Biochemist: The target is 2,4-dihydroxyhept-2-ene-1,7-dioic acid aldolase from Alphaproteobacteria, possibly just one domain of it: MSQTTAIVATKNASRYLQQLCKHFAHKVEVEFTRAEGTVTLPFGTCRLSADPEHLSMSGASEADNLPRLERFLENHLARFAFRENPTIEWQRSI

The starting binder is a nanobody of 113 residues: DVQLVESGGGLVQPGGSLRLSCAASESIAGVLMMAWYRQGPGEQRELVAVILTSGTTYYADSVKGRFTISRDNAKNMVYLLMSNLRPEDTAVYYCNRPGYEPWGQGTQVTVSS

Here is the predicted structure of the unmutated complex.
């Protein structure tokens, strides 16, 4: 099981977290609040955490699926954060 | 922030191809979205293509199937490969980080018989 994490500097963290989780609630298993979220996918698990200045996104999967988790989170974040267009850097761990 | 310099434009016949390049002055590796825009004579600037850090792409309907956006984060480059060019593709093409104001000078593409 491998992990990847990105911390995104944004004042919109809670809004993005909720938009992401609401978007997926009809498709996959999702639990969330304004500050925490978990999305369970067939290829891994994503966790989201928000505070006033940061959105933390992490994923856990088999190593071969980490790029797929990163693409999943990025593609969907881009839909809600198009105007802000933040910087995202993934850091993987073993 | 990041300065962007476009190049690769020129005069080309209909049906021809061009590859535009965009050199960034700083790293674009973490920038979620990079894009190409164009502005034709007397027109407003319009979005042509978007590429995410993940490699996912989006295209305006008018160029879908003919243009390919790509990025090389290690070289701080964004590219637009244009194929099957038409006279209506004539424009100044700009590379940009969507949501950010500084624009480069652009590169002129002219499609004419």

Where do they meet?

Structural biologist: Along a target helix carrying Arg71, Glu74, Asn75 and Ala78, and the following loop, which includes Phe82, Asn85, Pro86 and Ile88. The nanobody's CDR1 lies across both, CDR2 faces the helix, and CDR3 hydrogen-bonds to the loop. Every structure and binding outcome here is a computational prediction, not a measurement.

Numbering is sequential along each chain. The residues we discuss from 67 to 90 are the target's, and all others are the nanobody's.

Biochemist: What does L32H do to the starting design?

Structural biologist: It is predicted to weaken binding greatly. Leu32, in CDR1, nestles among the target's Glu74, Ala78, Pro86 and Ile88, and its backbone hydrogen-bonds to that of Pro86. With histidine, no reliable binding mode emerges. A polar ring probably suits this largely nonpolar patch poorly.

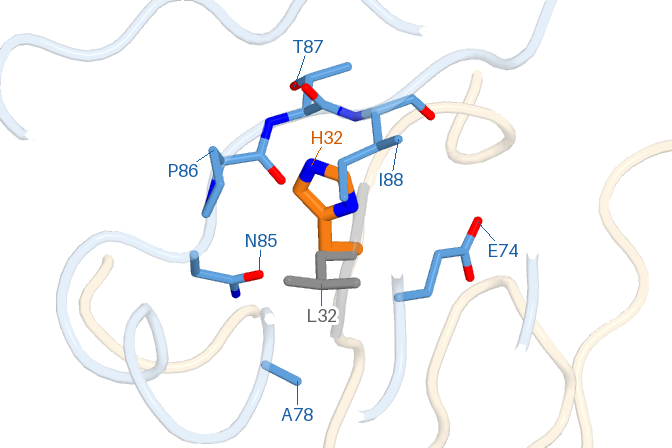
L32H laid onto the earlier pose near Ala78, Pro86 and Ile88, with the old side chain gray, the new one orange and target residues blue. Dashes in these pictures mark polar contacts in a single prediction; the text goes by what most predictions agree on, which may be fewer bonds.

Biochemist: And something smaller there, L32S?

Structural biologist: Predicted affinity again falls sharply, and the nanobody has no dependable placement. Serine would leave leucine's space mostly empty and put a hydroxyl against hydrocarbon. The starting design remains the current lead.

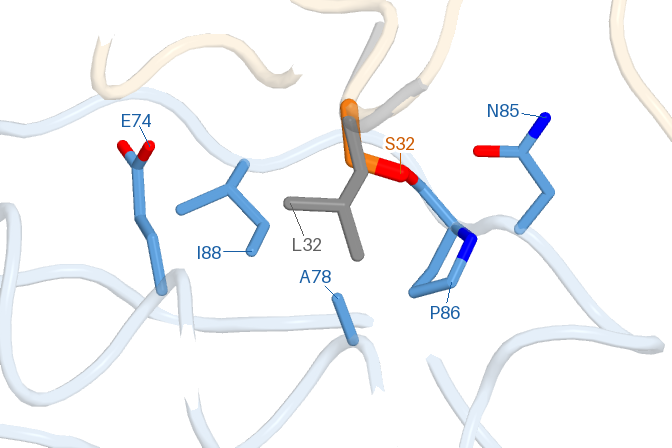
L32S on the earlier pose, beside the target's Ala78, Pro86 and Ile88.

Biochemist: How does S54T+P98V+G99N fare?

Structural biologist: It outperforms the start in silico and becomes the current lead. In CDR2, Thr54 trades serine's hydrogen bond to Asn75 for an extra one to Glu74, and reaches Glu70 and Trp90. In CDR3, Val98 keeps the backbone bond to Asn85 and adds nonpolar contact with Phe82, while Asn99 bonds to the Phe82 backbone.

The nanobody's Arg97 and Tyr100 lose their bonds to the target loop. The new contacts seem to outweigh that, though no single mutation can take the credit.

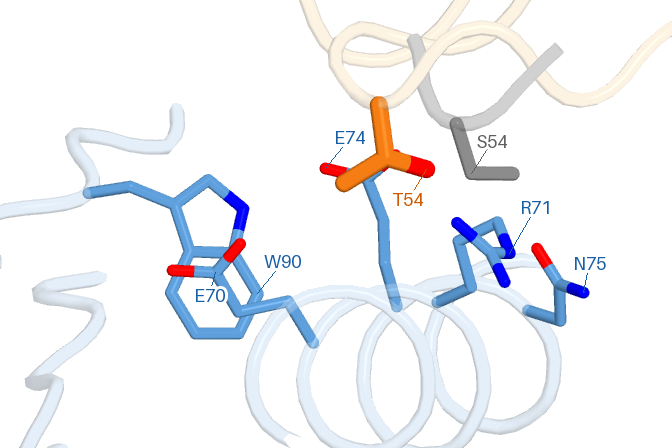
S54T with the target's Glu70, Arg71, Glu74, Asn75 and Trp90.

Biochemist: What about M33F on that background?

Structural biologist: Predicted affinity is essentially unchanged, so the current lead stays. Met33, in CDR1, rests against Phe82 and Asn85, with a backbone bond to Asn85. Phenylalanine preserves all that and reaches Ala78, but Leu32 loses touch with Ala78, so it may be an even exchange.

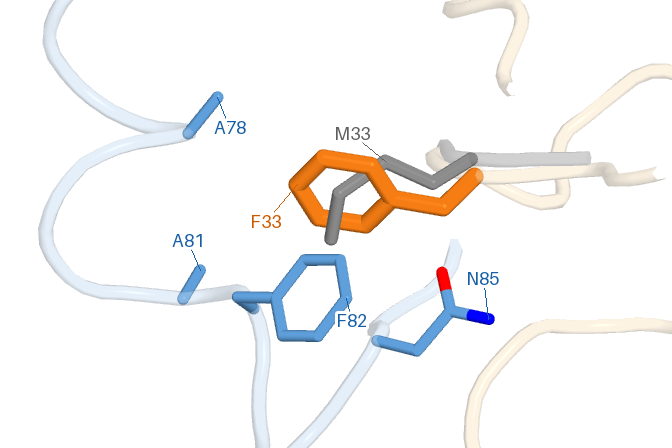
M33F among the target's Ala78, Ala81, Phe82 and Asn85.

Biochemist: And L32M?

Structural biologist: That is expected to be a weaker binder. Methionine keeps leucine's contacts and extends to Leu77, but CDR2 suffers: Thr53 leaves Ile88, and Thr54 loses Trp90 and a hydrogen bond to Glu74. The longer chain seems to fit, at some cost to its neighbours in this setting.

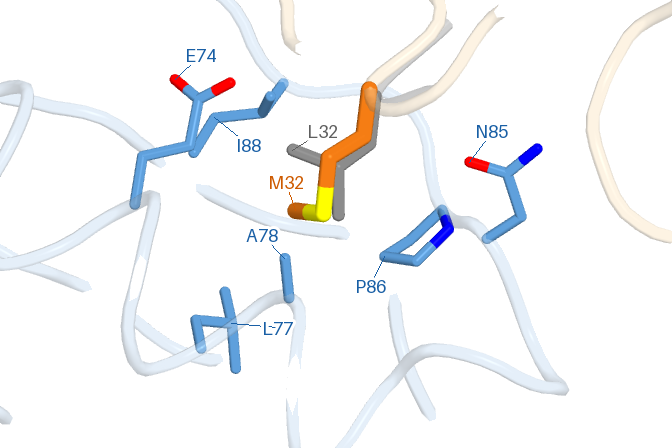
L32M with the target's Glu74, Leu77, Ala78, Pro86 and Ile88.

Biochemist: What happens with T53N+T54S+V98P+N99Q?

Structural biologist: The modelled interaction gets weaker. Asn53 still bonds to Glu74 and finds the Ile88 backbone, but Ser54 gives up Glu70 and Trp90. Pro98 loses the Phe82 contact, and Gln99 leans against Arg83 instead of bonding to Phe82. Arg97 and Tyr100 regain their loop bonds, apparently without making up the difference.

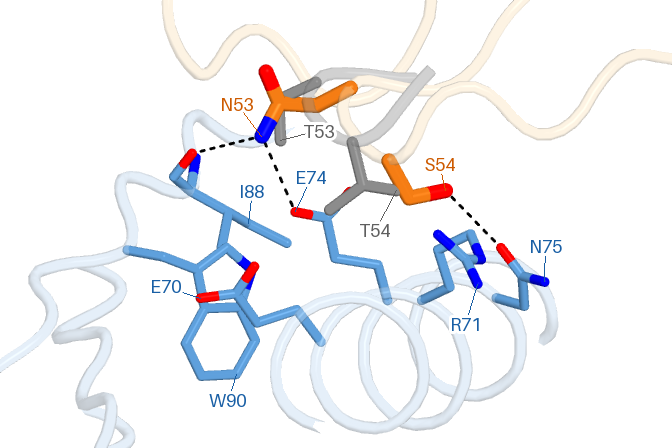
T54S and T53N near the target's Arg71, Glu74, Asn75, Ile88 and Trp90.

Biochemist: What is the effect of M33A?

Structural biologist: A large drop in predicted affinity, with no trustworthy arrangement of the complex. Alanine cannot cover Phe82 and Asn85 as methionine does. Since phenylalanine is tolerated, I infer that this position needs nonpolar bulk.

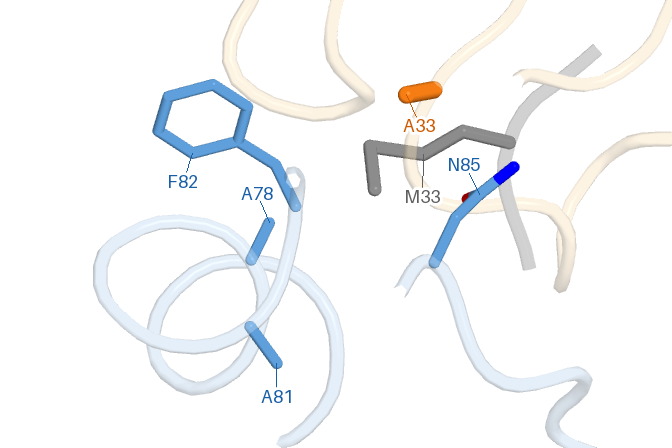
M33A facing the target's Ala78, Ala81, Phe82 and Asn85.

Biochemist: And G30N+M33I+V98L+N99G?

Structural biologist: It underperforms badly in silico, and its docking is uncertain. Gly30 normally pairs backbone to backbone with Ile88, where a side chain might interfere. Ile33 and Leu98 reshape the surface meeting Phe82, and Gly99 removes asparagine's bonding group. Any of these could be responsible.

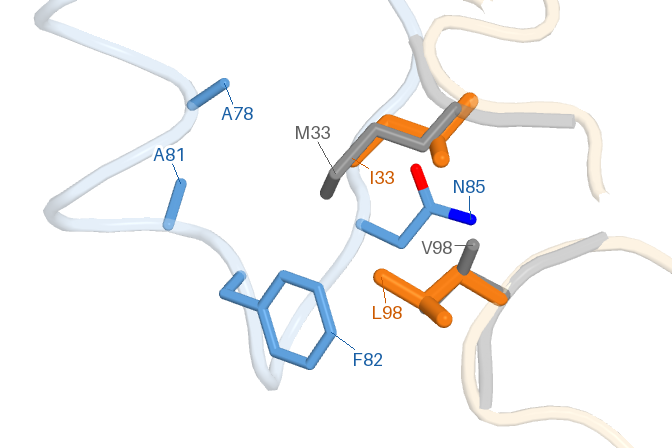
M33I and V98L overlaid on the earlier pose near Ala78, Phe82 and Asn85.

Biochemist: How about M33F+L52T+T54S?

Structural biologist: This design is predicted to weaken binding. Phe33 again reaches Ala78, but Thr52 makes no lasting contact where leucine touched Glu74, Asn75 and Ala78. Ser54 keeps only Arg71, and Thr53 loses Ile88 and its backbone bond to Glu74. As M33F alone is neutral, the loosened CDR2 is the likely cause.

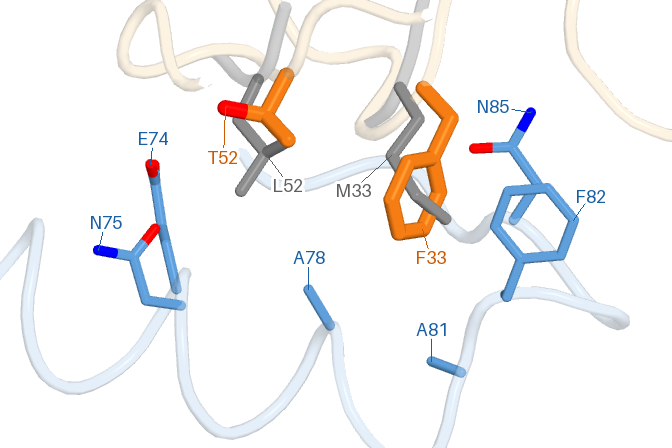
M33F and L52T with the target's Glu74, Asn75, Ala78 and Phe82.

Biochemist: What does V31Q do?

Structural biologist: Predicted affinity rises, and this becomes the current lead. Val31, in CDR1, only grazes Asn85 and Pro86. Glutamine is longer, and its amide can both donate and accept hydrogen bonds. It bonds to the side chain and backbone of Asn85, which plausibly explains the gain. The nanobody's Tyr100 also settles against Asn85.

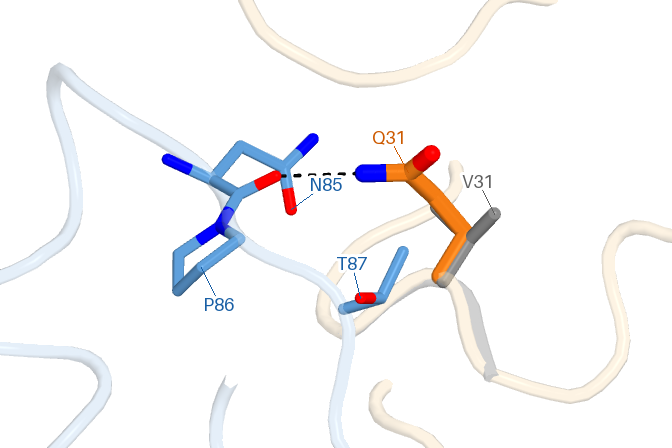
V31Q beside the target's Asn85, Pro86 and Thr87.

Biochemist: From there, L32N+T54S+Y58I+V98H?

Structural biologist: Expect a much weaker binder, with no well-defined complex. Asn32 puts a polar group in the nonpolar patch, echoing histidine and serine. But Ser54 and His98 also replace residues that touch the target, so the blame cannot be pinned down. Tyr58, in CDR2, had only brushed Asn75.

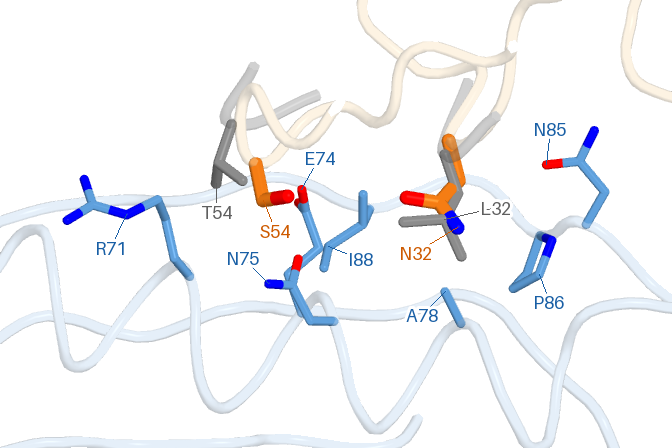
L32N and T54S placed on the earlier pose near Glu74, Asn75, Pro86 and Ile88.

Biochemist: And T53R by itself?

Structural biologist: The modelled interaction gets far weaker. Arginine forms a salt bridge with Glu74, but threonine's hydrogen bonds to Glu74 and its contact with Ile88 disappear. Thr54 also loses its bonds to Glu74, turning to Arg71 and Asn75, and Leu52 lets go of Glu74. In these surroundings, the charge pair seems not to repay what it displaces.

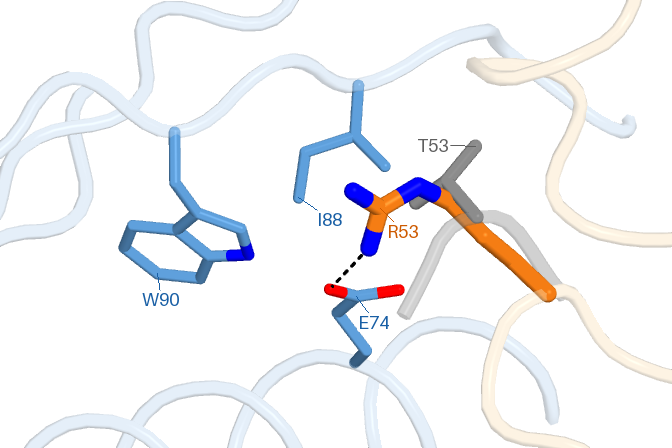
T53R with the target's Glu74, Ile88 and Trp90.

Biochemist: What about L32M+M33F+L52T+T53R?

Structural biologist: It is predicted to strengthen binding, and takes over as the current lead. Met32 gives up Glu74 and reaches Leu77. Phe33 adds Ala78 and Ala81, and the nanobody's Val50 now meets Phe82. Arg53 makes its salt bridge with Glu74 while also lying against Ile88. Thr52 has no stable contact, and Thr54 switches its hydrogen bonding from Glu74 to Asn75.

Alone, L32M and T53R were predicted to hurt and M33F to be neutral, so the benefit appears to depend on context. Perhaps the smaller residue at 52 lets the others settle, but no design isolates that.

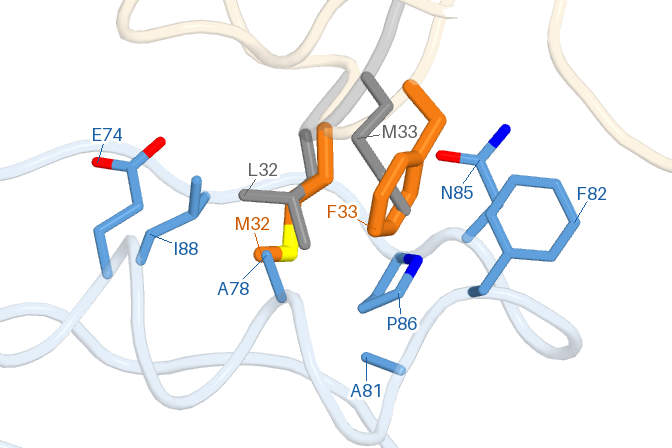
L32M and M33F against the target's Ala78, Ala81, Phe82, Pro86 and Ile88.

Biochemist: How does F33Y+R53G+V98I+Y100H compare with that?

Structural biologist: Predicted affinity falls steeply, and no convincing complex forms in the model. Gly53 removes the salt bridge, Tyr33 brings a hydroxyl to a mostly nonpolar surface, and Ile98 adds bulk beside Phe82. His100 replaces a tyrosine that bonds to the Asn85 backbone. Their effects cannot be separated.

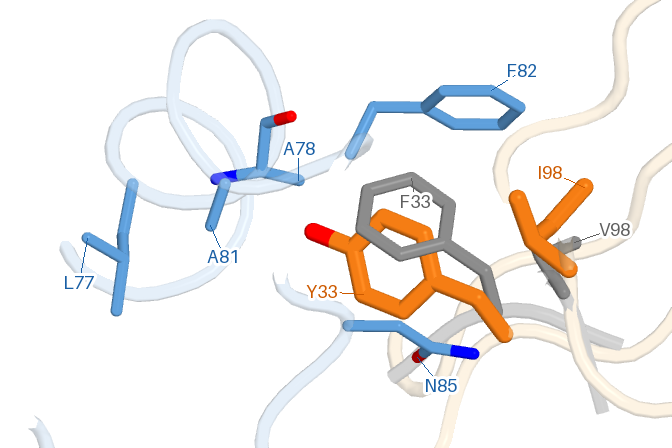
F33Y and V98I superposed on the earlier pose near Ala78, Ala81, Phe82 and Asn85.

Biochemist: And T54R?

Structural biologist: It is expected to be a far weaker binder, without a reliable orientation. Thr54 sits against Glu74 and bonds to Asn75. Arginine may be too long for that spot, and it would bring positive charge near the target's Arg71.

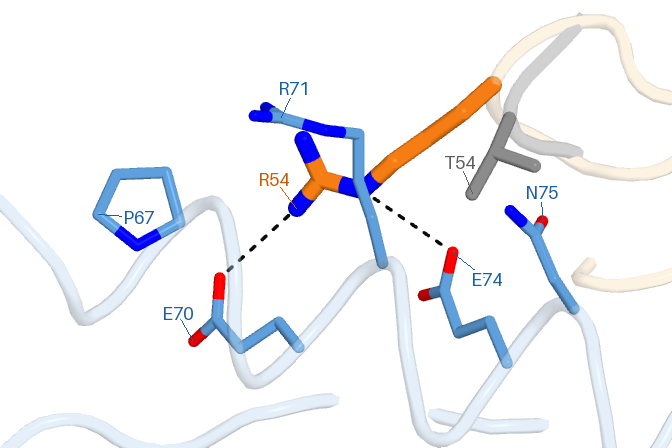
T54R on the earlier pose, with Glu70, Arg71, Glu74 and Asn75.

Biochemist: What comes of G30W+F33V+N99K?

Structural biologist: The design strongly underperforms in silico, leaving its placement unresolved. Trp30 could crowd the backbone pairing with Ile88, and Val33 offers much less surface than phenylalanine. Lys99 replaces an asparagine, now bonded to the Arg83 backbone, with a charge that arginine might repel. All are plausible contributors.

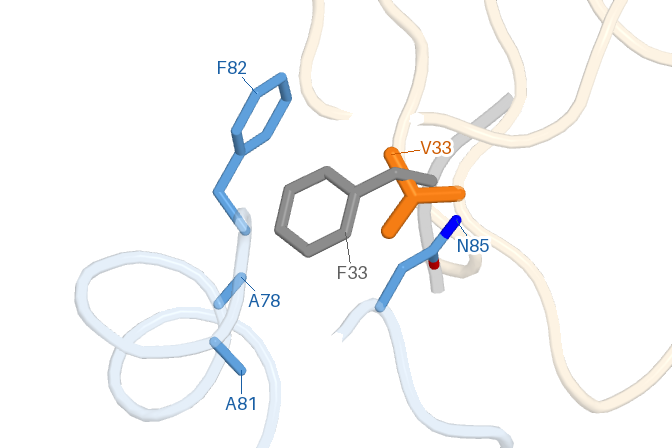
F33V laid over the earlier pose beside Ala78, Ala81, Phe82 and Asn85.

Biochemist: And F33Y+V50W+T54K?

Structural biologist: That is predicted to weaken binding severely, with no credible docking. Phe33 and Val50, the latter in CDR2, both touch Phe82, so enlarging them together may overfill the space. Lys54 could also share arginine's difficulty at that position.

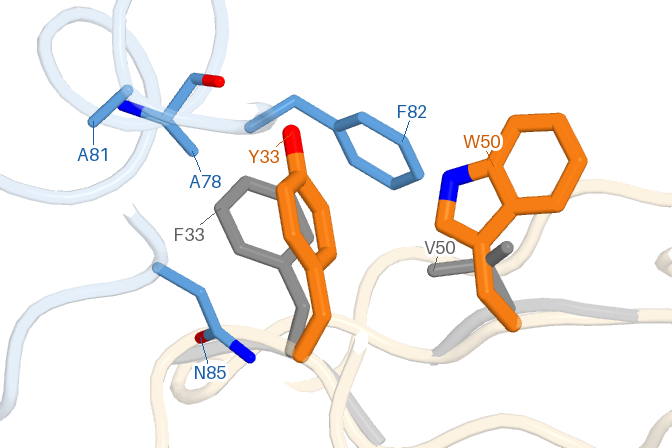
F33Y and V50W set on the earlier pose around Ala78, Ala81, Phe82 and Asn85.

Biochemist: What about an uncharged residue, T54Y?

Structural biologist: The modelled interaction gets much weaker, and the binding mode is again uncertain. Tyrosine has a hydroxyl, but carries it much farther out than threonine does. Taken with T54R, this suggests that size matters here, whatever the charge.

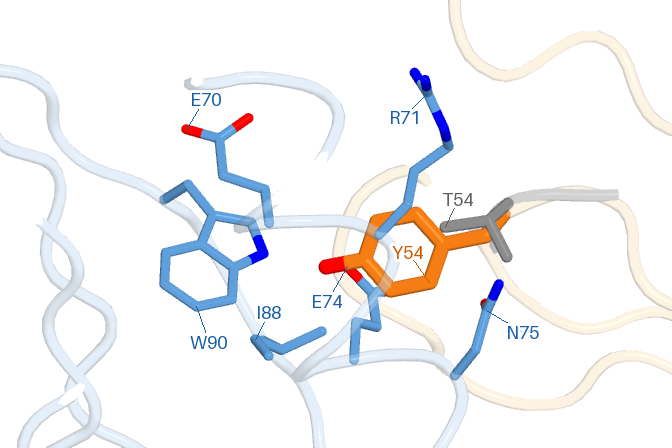
T54Y on the earlier pose among Arg71, Glu74, Asn75 and Trp90.

Biochemist: And F33P+T52E+R53H+Y100L?

Structural biologist: Predicted affinity drops a long way, and the model finds no settled fit. Pro33 loses the aromatic ring and the backbone NH available for hydrogen bonding. Glu52 puts negative charge near Glu74, His53 is unlikely to keep the salt bridge, and Leu100 lacks tyrosine's hydroxyl. Which matters most is unknown.

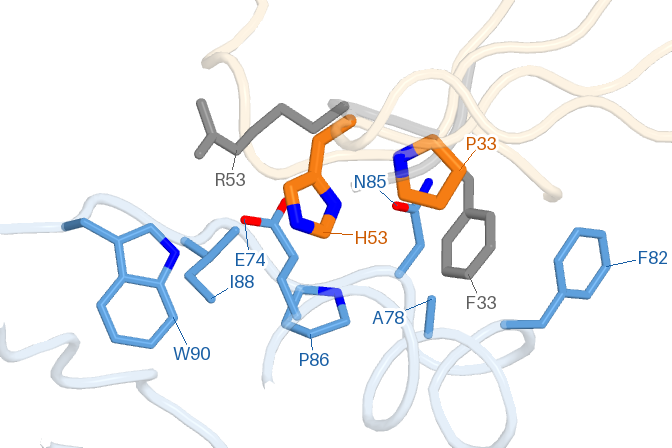
F33P and R53H overlaid on the earlier pose near Glu74, Phe82, Asn85 and Ile88.

Biochemist: Which design comes out best overall?

Structural biologist: The one carrying V31Q+L32M+M33F+L52T+T53R+S54T+P98V+G99N. It is expected to be a much stronger binder than the start, and its interface is predicted with confidence.

Its sequence is: DVQLVESGGGLVQPGGSLRLSCAASESIAGQMFMAWYRQGPGEQRELVAVITRTGTTYYADSVKGRFTISRDNAKNMVYLLMSNLRPEDTAVYYCNRVNYEPWGQGTQVTVSS

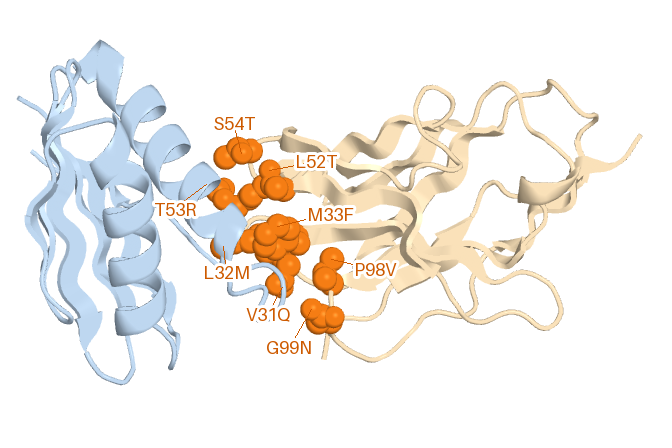
The whole final complex, with the target pale blue, the binder pale orange and the side chains that differ from the start as orange spheres.

Biochemist: So what does this target want from a binder?

Structural biologist: The predictions favor a nonpolar centre in CDR1: leucine or methionine at 32 against Ala78, Pro86 and Ile88, and methionine or phenylalanine at 33 against Phe82. Valines at 50 and 98 flank that same target ring.

Around this centre, they favor hydrogen bonds to the target loop. Gln31 bonding to Asn85 has the clearest individual support, while Gly30, Asn99 and Tyr100 bond to the loop's backbone in the best design. On the helix side, they favor a compact threonine at 54. Arginine at 53 pairs with Glu74, but its only predicted success comes alongside Met32, Phe33 and Thr52.

They argue against polar residues at 32, a very small one at 33, and long or bulky ones at 54. They also warn against choosing a mutation for one attractive contact, since even a salt bridge can come with lower predicted affinity when neighbouring contacts are lost.